# Mutating a minibinder against a Bacillus phage protein

The target was a phage protein from Bacillus: MPVIRDIQLSFLKVKEHTRNIEALQLTSTSNYDEDISFGKETSSITSLYCRHMPKLRMDYEKGILIHCVDDISLLDEWEKKYRIFPEYMNVFVEYESVKDFPYLSDREKKELALQIVHVEMKRLAVKYDWDIEELEKVKNKILELNYRNEFVYIKKSSPNKKYVCSITCQHEVAYADVYLEIREYRTRRLIKKEKLIREEDMYKMFHHVSEVAWKLNHKVLLMNDKGKTVWMLTFLEKDIPANLVWKIERID

The starting binder was: MEEALRRLWKDEGYPPWFLVIIYRFLRDFPNITEEQVEKIIETSDHKEAYLLILGILFGEEARERAKR

All structures and binding effects described here were computed, not measured.

## Design 1: Y14F

The Y14F variant was expected to bind about as tightly as the incumbent, the best design so far and at this point the starting binder. Both rings at this loop position rested against target Y203, which suggested that the tyrosine hydroxyl was dispensable. New contacts elsewhere brought no clear benefit, and Y14 stayed.

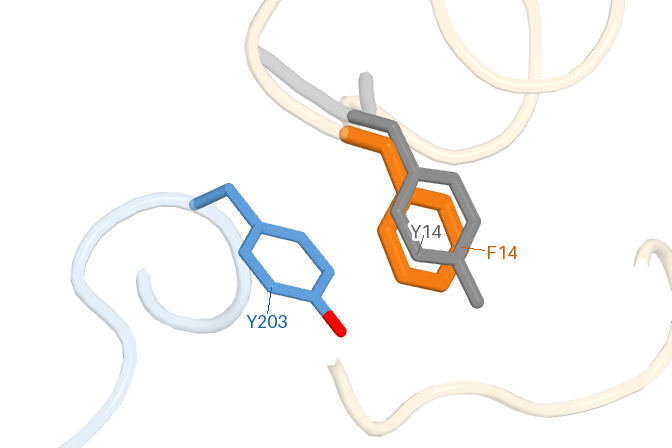
Y14F beside target Y203, with the old side chain gray, the new one orange and the target blue. These views use one predicted model apiece and draw its polar contacts as dashes; the text goes by what most predictions agree on, which may be fewer bonds.

## Design 2: F18R

Carrying F18R, the binder was predicted to bind much like the incumbent. In helix 2, phenylalanine had packed against target I36; arginine instead hydrogen-bonded to target Y203, and the binder shifted. New packing around target Y32 may have helped offset the lost hydrophobic contact. F18 was retained.

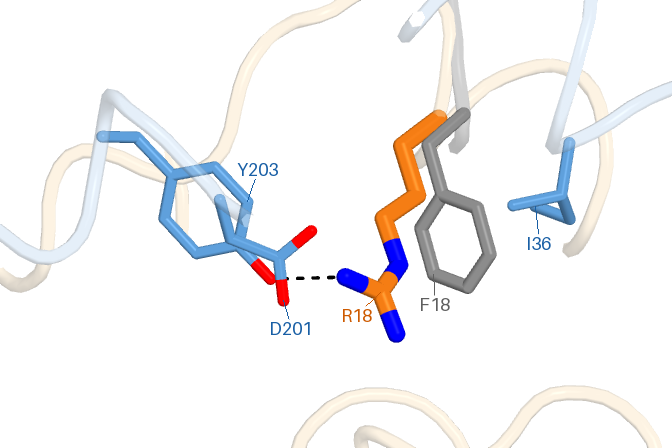
F18R with target I36, D201 and Y203.

## Design 3: V20E, I21V and R27E

Modelling placed V20E, I21V and R27E together far below the incumbent, and they were discarded. In helix 2, V20 had touched target H67 and F85, I21 had touched target I36, and R27 had paired with target E79. No reliable binding geometry emerged. Burying a charge at position 20 and setting one acid against another at 27 were plausible costs, but neither was tested alone.

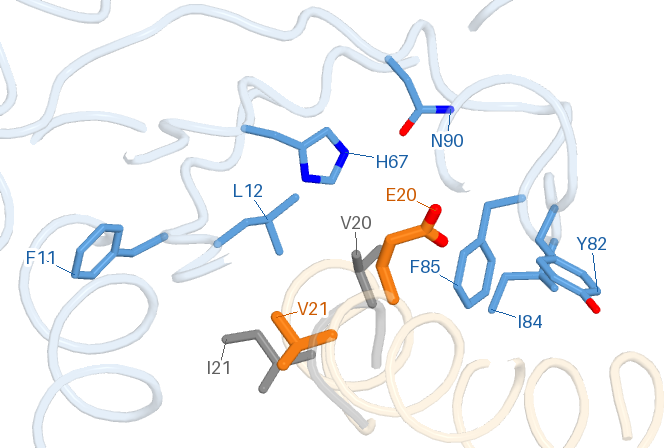
V20E and I21V with target residues including L12, H67, I84 and F85.

## Design 4: W17L

The W17L variant roughly matched the incumbent in predicted affinity. Tryptophan, early in helix 2, had contacted target Q8, S10, I36, G39 and K40. Leucine met target L12, L75 and F92 in a different binding arrangement, so the tie did not show that it could do the same job. It was not adopted.

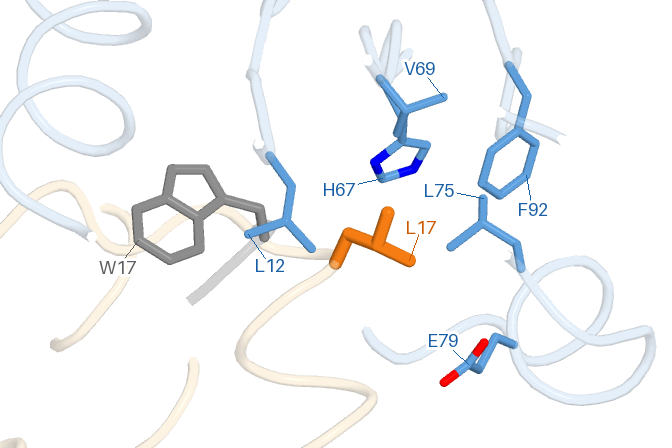
W17L with target residues including L12, L75 and F92, the old binder laid onto the new pose.

## Design 5: E2W, K10H and F25L

Once E2W, K10H and F25L were introduced, predicted binding weakened, and the incumbent stood. In helix 1, E2 had hydrogen-bonded to target Y82 and K10 had formed a salt bridge with target E87; F25 in helix 2 had touched target H17. Histidine, usually uncharged, may have been a poor substitute for lysine, but without a dependable structure the cause remained open.

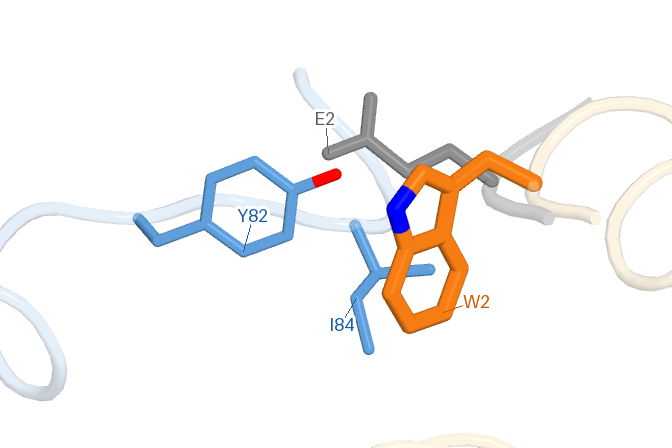
E2W with target Y82 and I84.

## Design 6: I41V

With the incumbent as the baseline, I41V raised predicted affinity and was carried forward. Neither side chain at this helix 3 position touched the target consistently. The binder shifted, bringing its L5 against target I84, its I21 against target D35 and its R6 into a salt bridge with target E87, while other contacts lapsed. The benefit of the smaller side chain was presumably indirect.

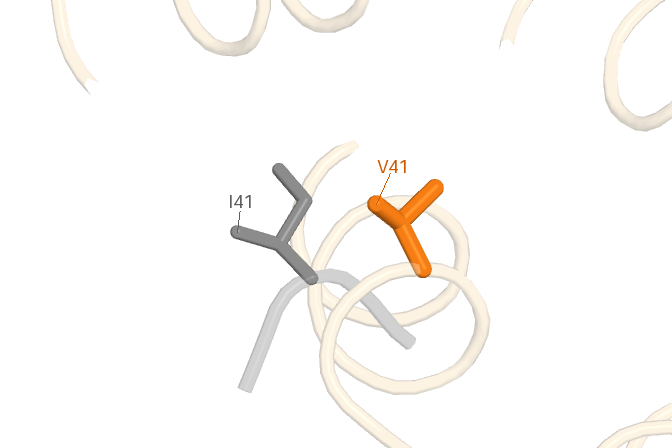
I41V, the old binder laid onto the new pose, with no target residue near enough to draw.

## Design 7: W17R

The W17R variant was expected to bind far more tightly than the incumbent, and replaced it. Arginine kept the backbone hydrogen bond to target Q8 and the packing against Q8 and G39. It gave up target I36 and K40 but formed a salt bridge with target D201. Its long stem and charged tip probably suited a site offering both a packing surface and an acid.

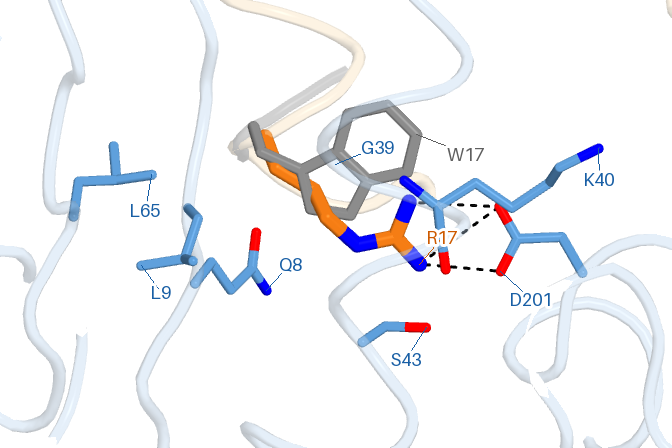
W17R with target residues including Q8, G39, K40 and D201.

## Design 8: L5Y, V20M and F29V

Carrying L5Y, V20M and F29V, the binder was predicted to bind far worse than the incumbent and was set aside. Binder L5 had packed against target I84, V20 against target H67 and F85, and loop residue F29 against target I21 and L24. The variant could not be placed confidently, and with three hydrophobic contacts reshaped at once, no single mutation could be blamed.

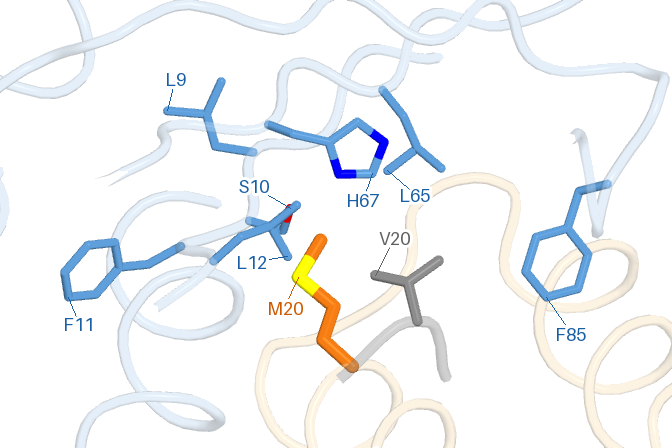
V20M with target residues including L65, H67 and F85, the variant laid onto the earlier design's pose.

## Design 9: F58Q

The calculations put F58Q below the incumbent, so F58 stayed. This helix 4 phenylalanine had lain against target I21, L24 and Q25, whereas glutamine found no lasting partner. Binder Y50 also lost its hydrogen bond to the backbone of target L24. A flexible, polar amide probably covered this largely hydrophobic patch less well than a ring.

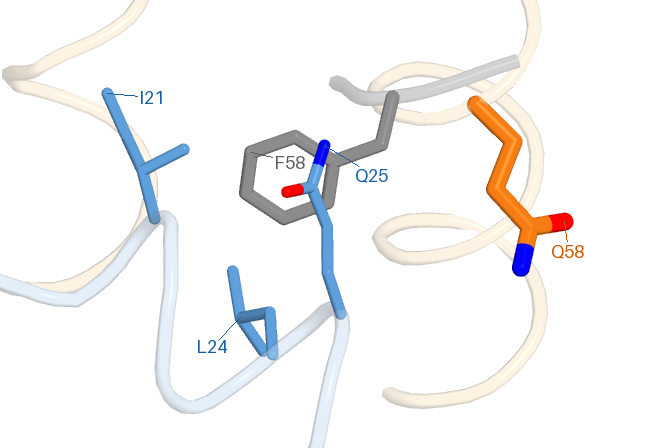
F58Q with target I21, L24 and Q25.

## Design 10: L19F

For the L19F variant, predicted affinity fell far below the incumbent's. Leucine in helix 2 had packed against target F85, and with phenylalanine no trustworthy complex emerged. Both residues are hydrophobic, so the likely problem was shape: a larger, rigid ring may not have fitted. L19 was kept.

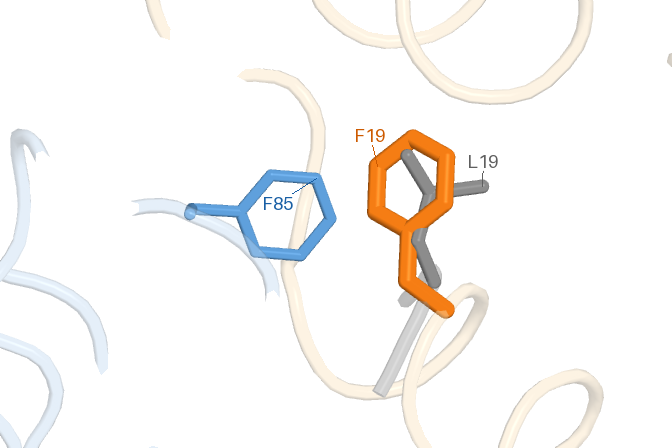
L19F beside target F85, the variant laid onto the earlier design's pose.

## Design 11: R6Y, R17K and R24Y

With R6Y, R17K and R24Y in place, the design became a much weaker predicted binder and was dropped. Binder R6 had hydrogen-bonded to the backbone of target I84, while R17 and R24 had formed salt bridges with target D201 and E79, respectively. The tyrosines removed positive charges and lysine shortened the reach at 17. Any of these could have mattered; the new contacts were too uncertain to tell.

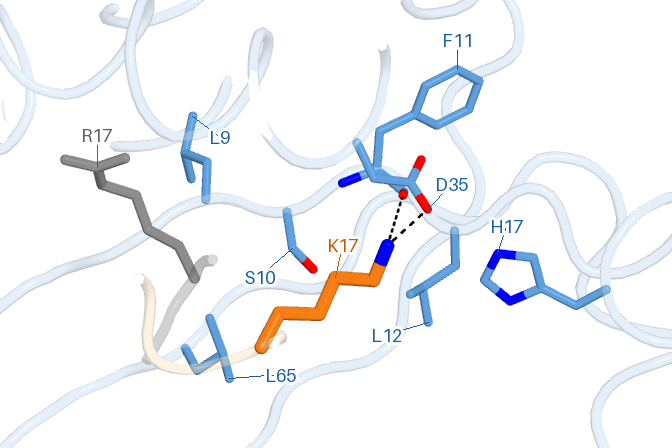
R17K with target residues including L9, L12, D35 and L65.

## Design 12: H46N

Relative to the incumbent, H46N raised computed affinity and was adopted. The loop histidine had touched target Y32, D33 and I36 and hydrogen-bonded to D33; asparagine kept only the packing with D33 and I36. Meanwhile target Y32 changed partners, leaving binder I22 and A49 for I21, F29 and a hydrogen bond with D28. The smaller residue may have helped by allowing that rearrangement.

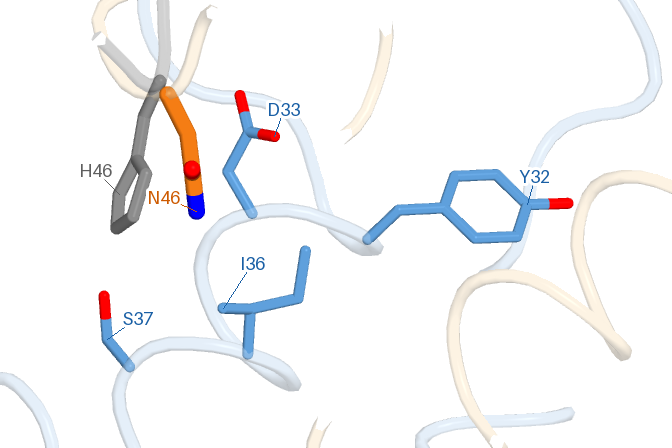
H46N with target Y32, D33, I36 and S37.

## Design 13: E12M

The E12M variant was expected to hold the target about as tightly as the incumbent. Both residues at this helix 1 position made a backbone hydrogen bond to target H207, which probably explained why the side chain mattered little. Binder K10 lost its salt bridge to target E87 without evident net cost. E12 remained.

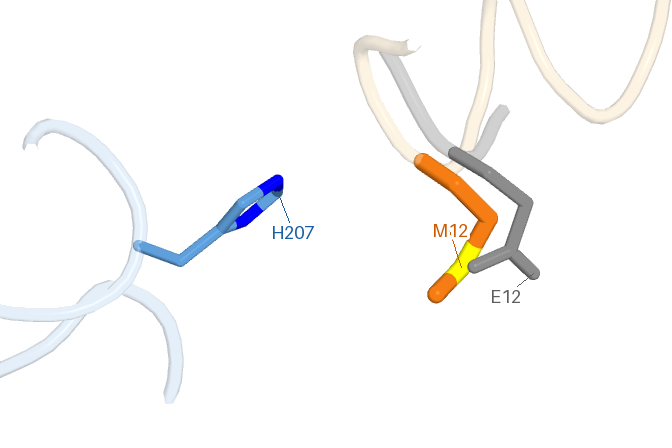
E12M beside target H207.

## Design 14: E2L, F18M and V20L

Carrying E2L, F18M and V20L, the binder was predicted to bind better, and it became the incumbent. E2 had by then lacked a stable contact, whereas L2 packed against target Y82 and I84. Position 18 moved from target I36 to Y203, and position 20 exchanged target H67 for L65 and I84 while keeping F85. Fuller hydrophobic coverage was a reasonable explanation, though the credit could not be divided.

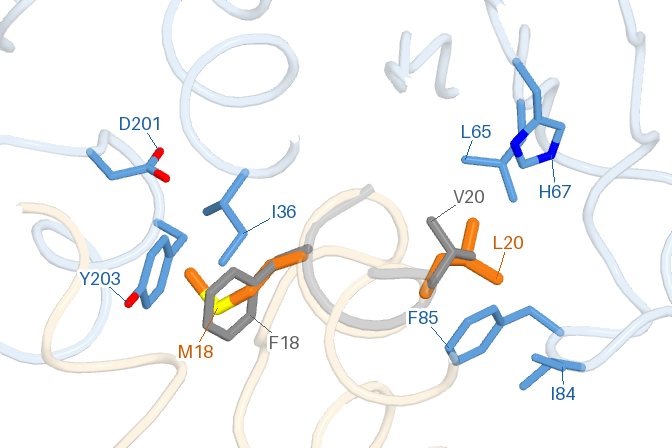
V20L and F18M with target residues including I36, L65, I84, F85 and Y203.

## Design 15: L20W

Modelling placed L20W about level with the incumbent, and L20 stayed. Tryptophan kept leucine's contacts with target L65, I84 and F85 and added L12, H67 and N90, while binder P16 lost touch with target L65. The site apparently had room for a large ring, but broader contact brought no predicted gain.

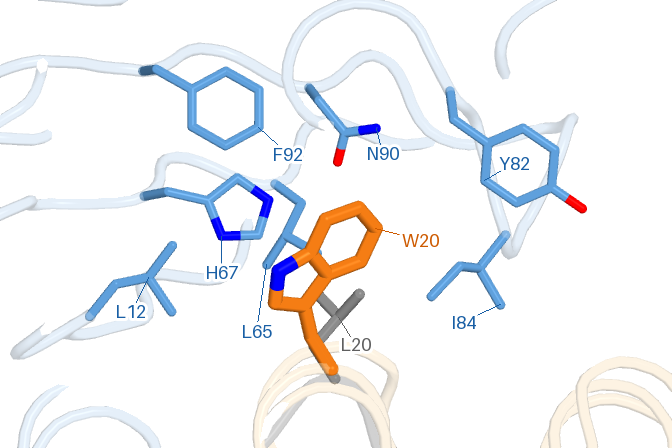
L20W with target residues including L12, L65, H67, I84 and N90.

## Design 16: S44N

The S44N variant had far lower predicted affinity than the incumbent and was rejected. The loop serine had hydrogen-bonded to target D33; asparagine made no persistent contact. The binder shifted, its N46 lost a hydrogen bond to the D33 backbone, and its D28 and F29 left target Y32. Serine's short reach may have held this whole region in register.

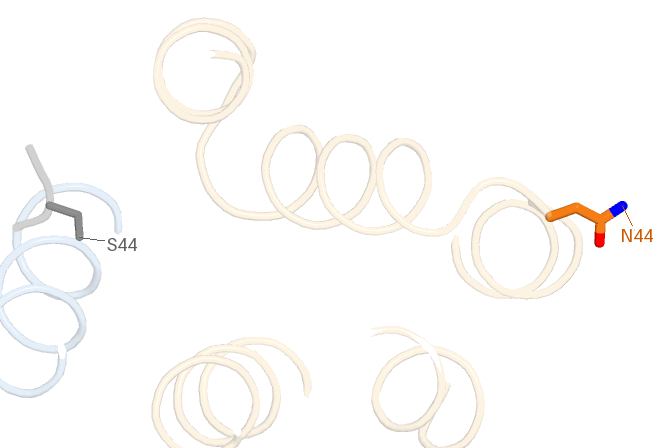
S44N, the old binder laid onto the new pose, with no target residue near enough to draw.

## The final design

The best design was design 14, which carried E2L, W17R, F18M, V20L, I41V and H46N. It had a confidently modelled interface and was predicted to bind far better than the starting binder.

Its sequence was: MLEALRRLWKDEGYPPRMLLIIYRFLRDFPNITEEQVEKIVETSDNKEAYLLILGILFGEEARERAKR

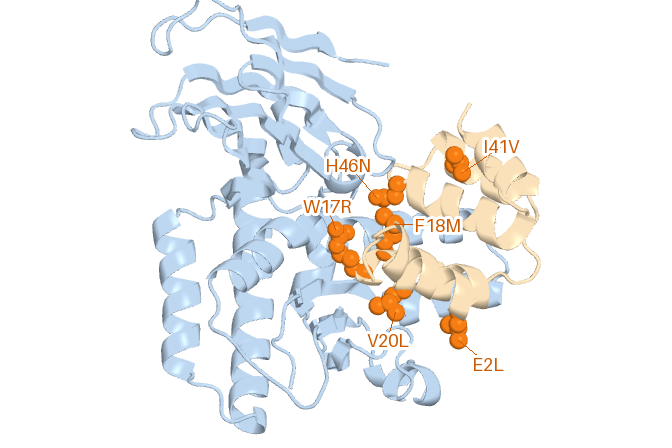
The final complex, with the target pale blue, the binder pale orange and side chains that differ from the start as orange spheres.

## What this target wants from a binder

The predictions favored a hydrophobic face against target L65, I84, F85 and Y88, supplied by binder L2, W9, P16, L19 and L20. Position 19 preferred leucine to phenylalanine, while 20 accepted leucine or tryptophan.

Around that face, they favored positive charges opposite target acids. Arginine at binder position 17, reaching target D201, gave the largest predicted gain. Binder R24 and R27 both paired with target E79, although neither was tested alone. Near target D33, small polar residues were favored, namely binder S44 and N46, while binder I21, F25 and F29 packed around target Y32. Valine was preferred to isoleucine at binder position 41 despite making no steady contact.

Binder positions 12, 14 and 18 tolerated the substitutions tried. The predictions argued against L19F and S44N, and against F58Q in the design where it was tried, although F58 lay outside the final interface. Less certainly, since the evidence came from combined mutations, they discouraged acids at positions 20 and 27 and replacing the interface arginines.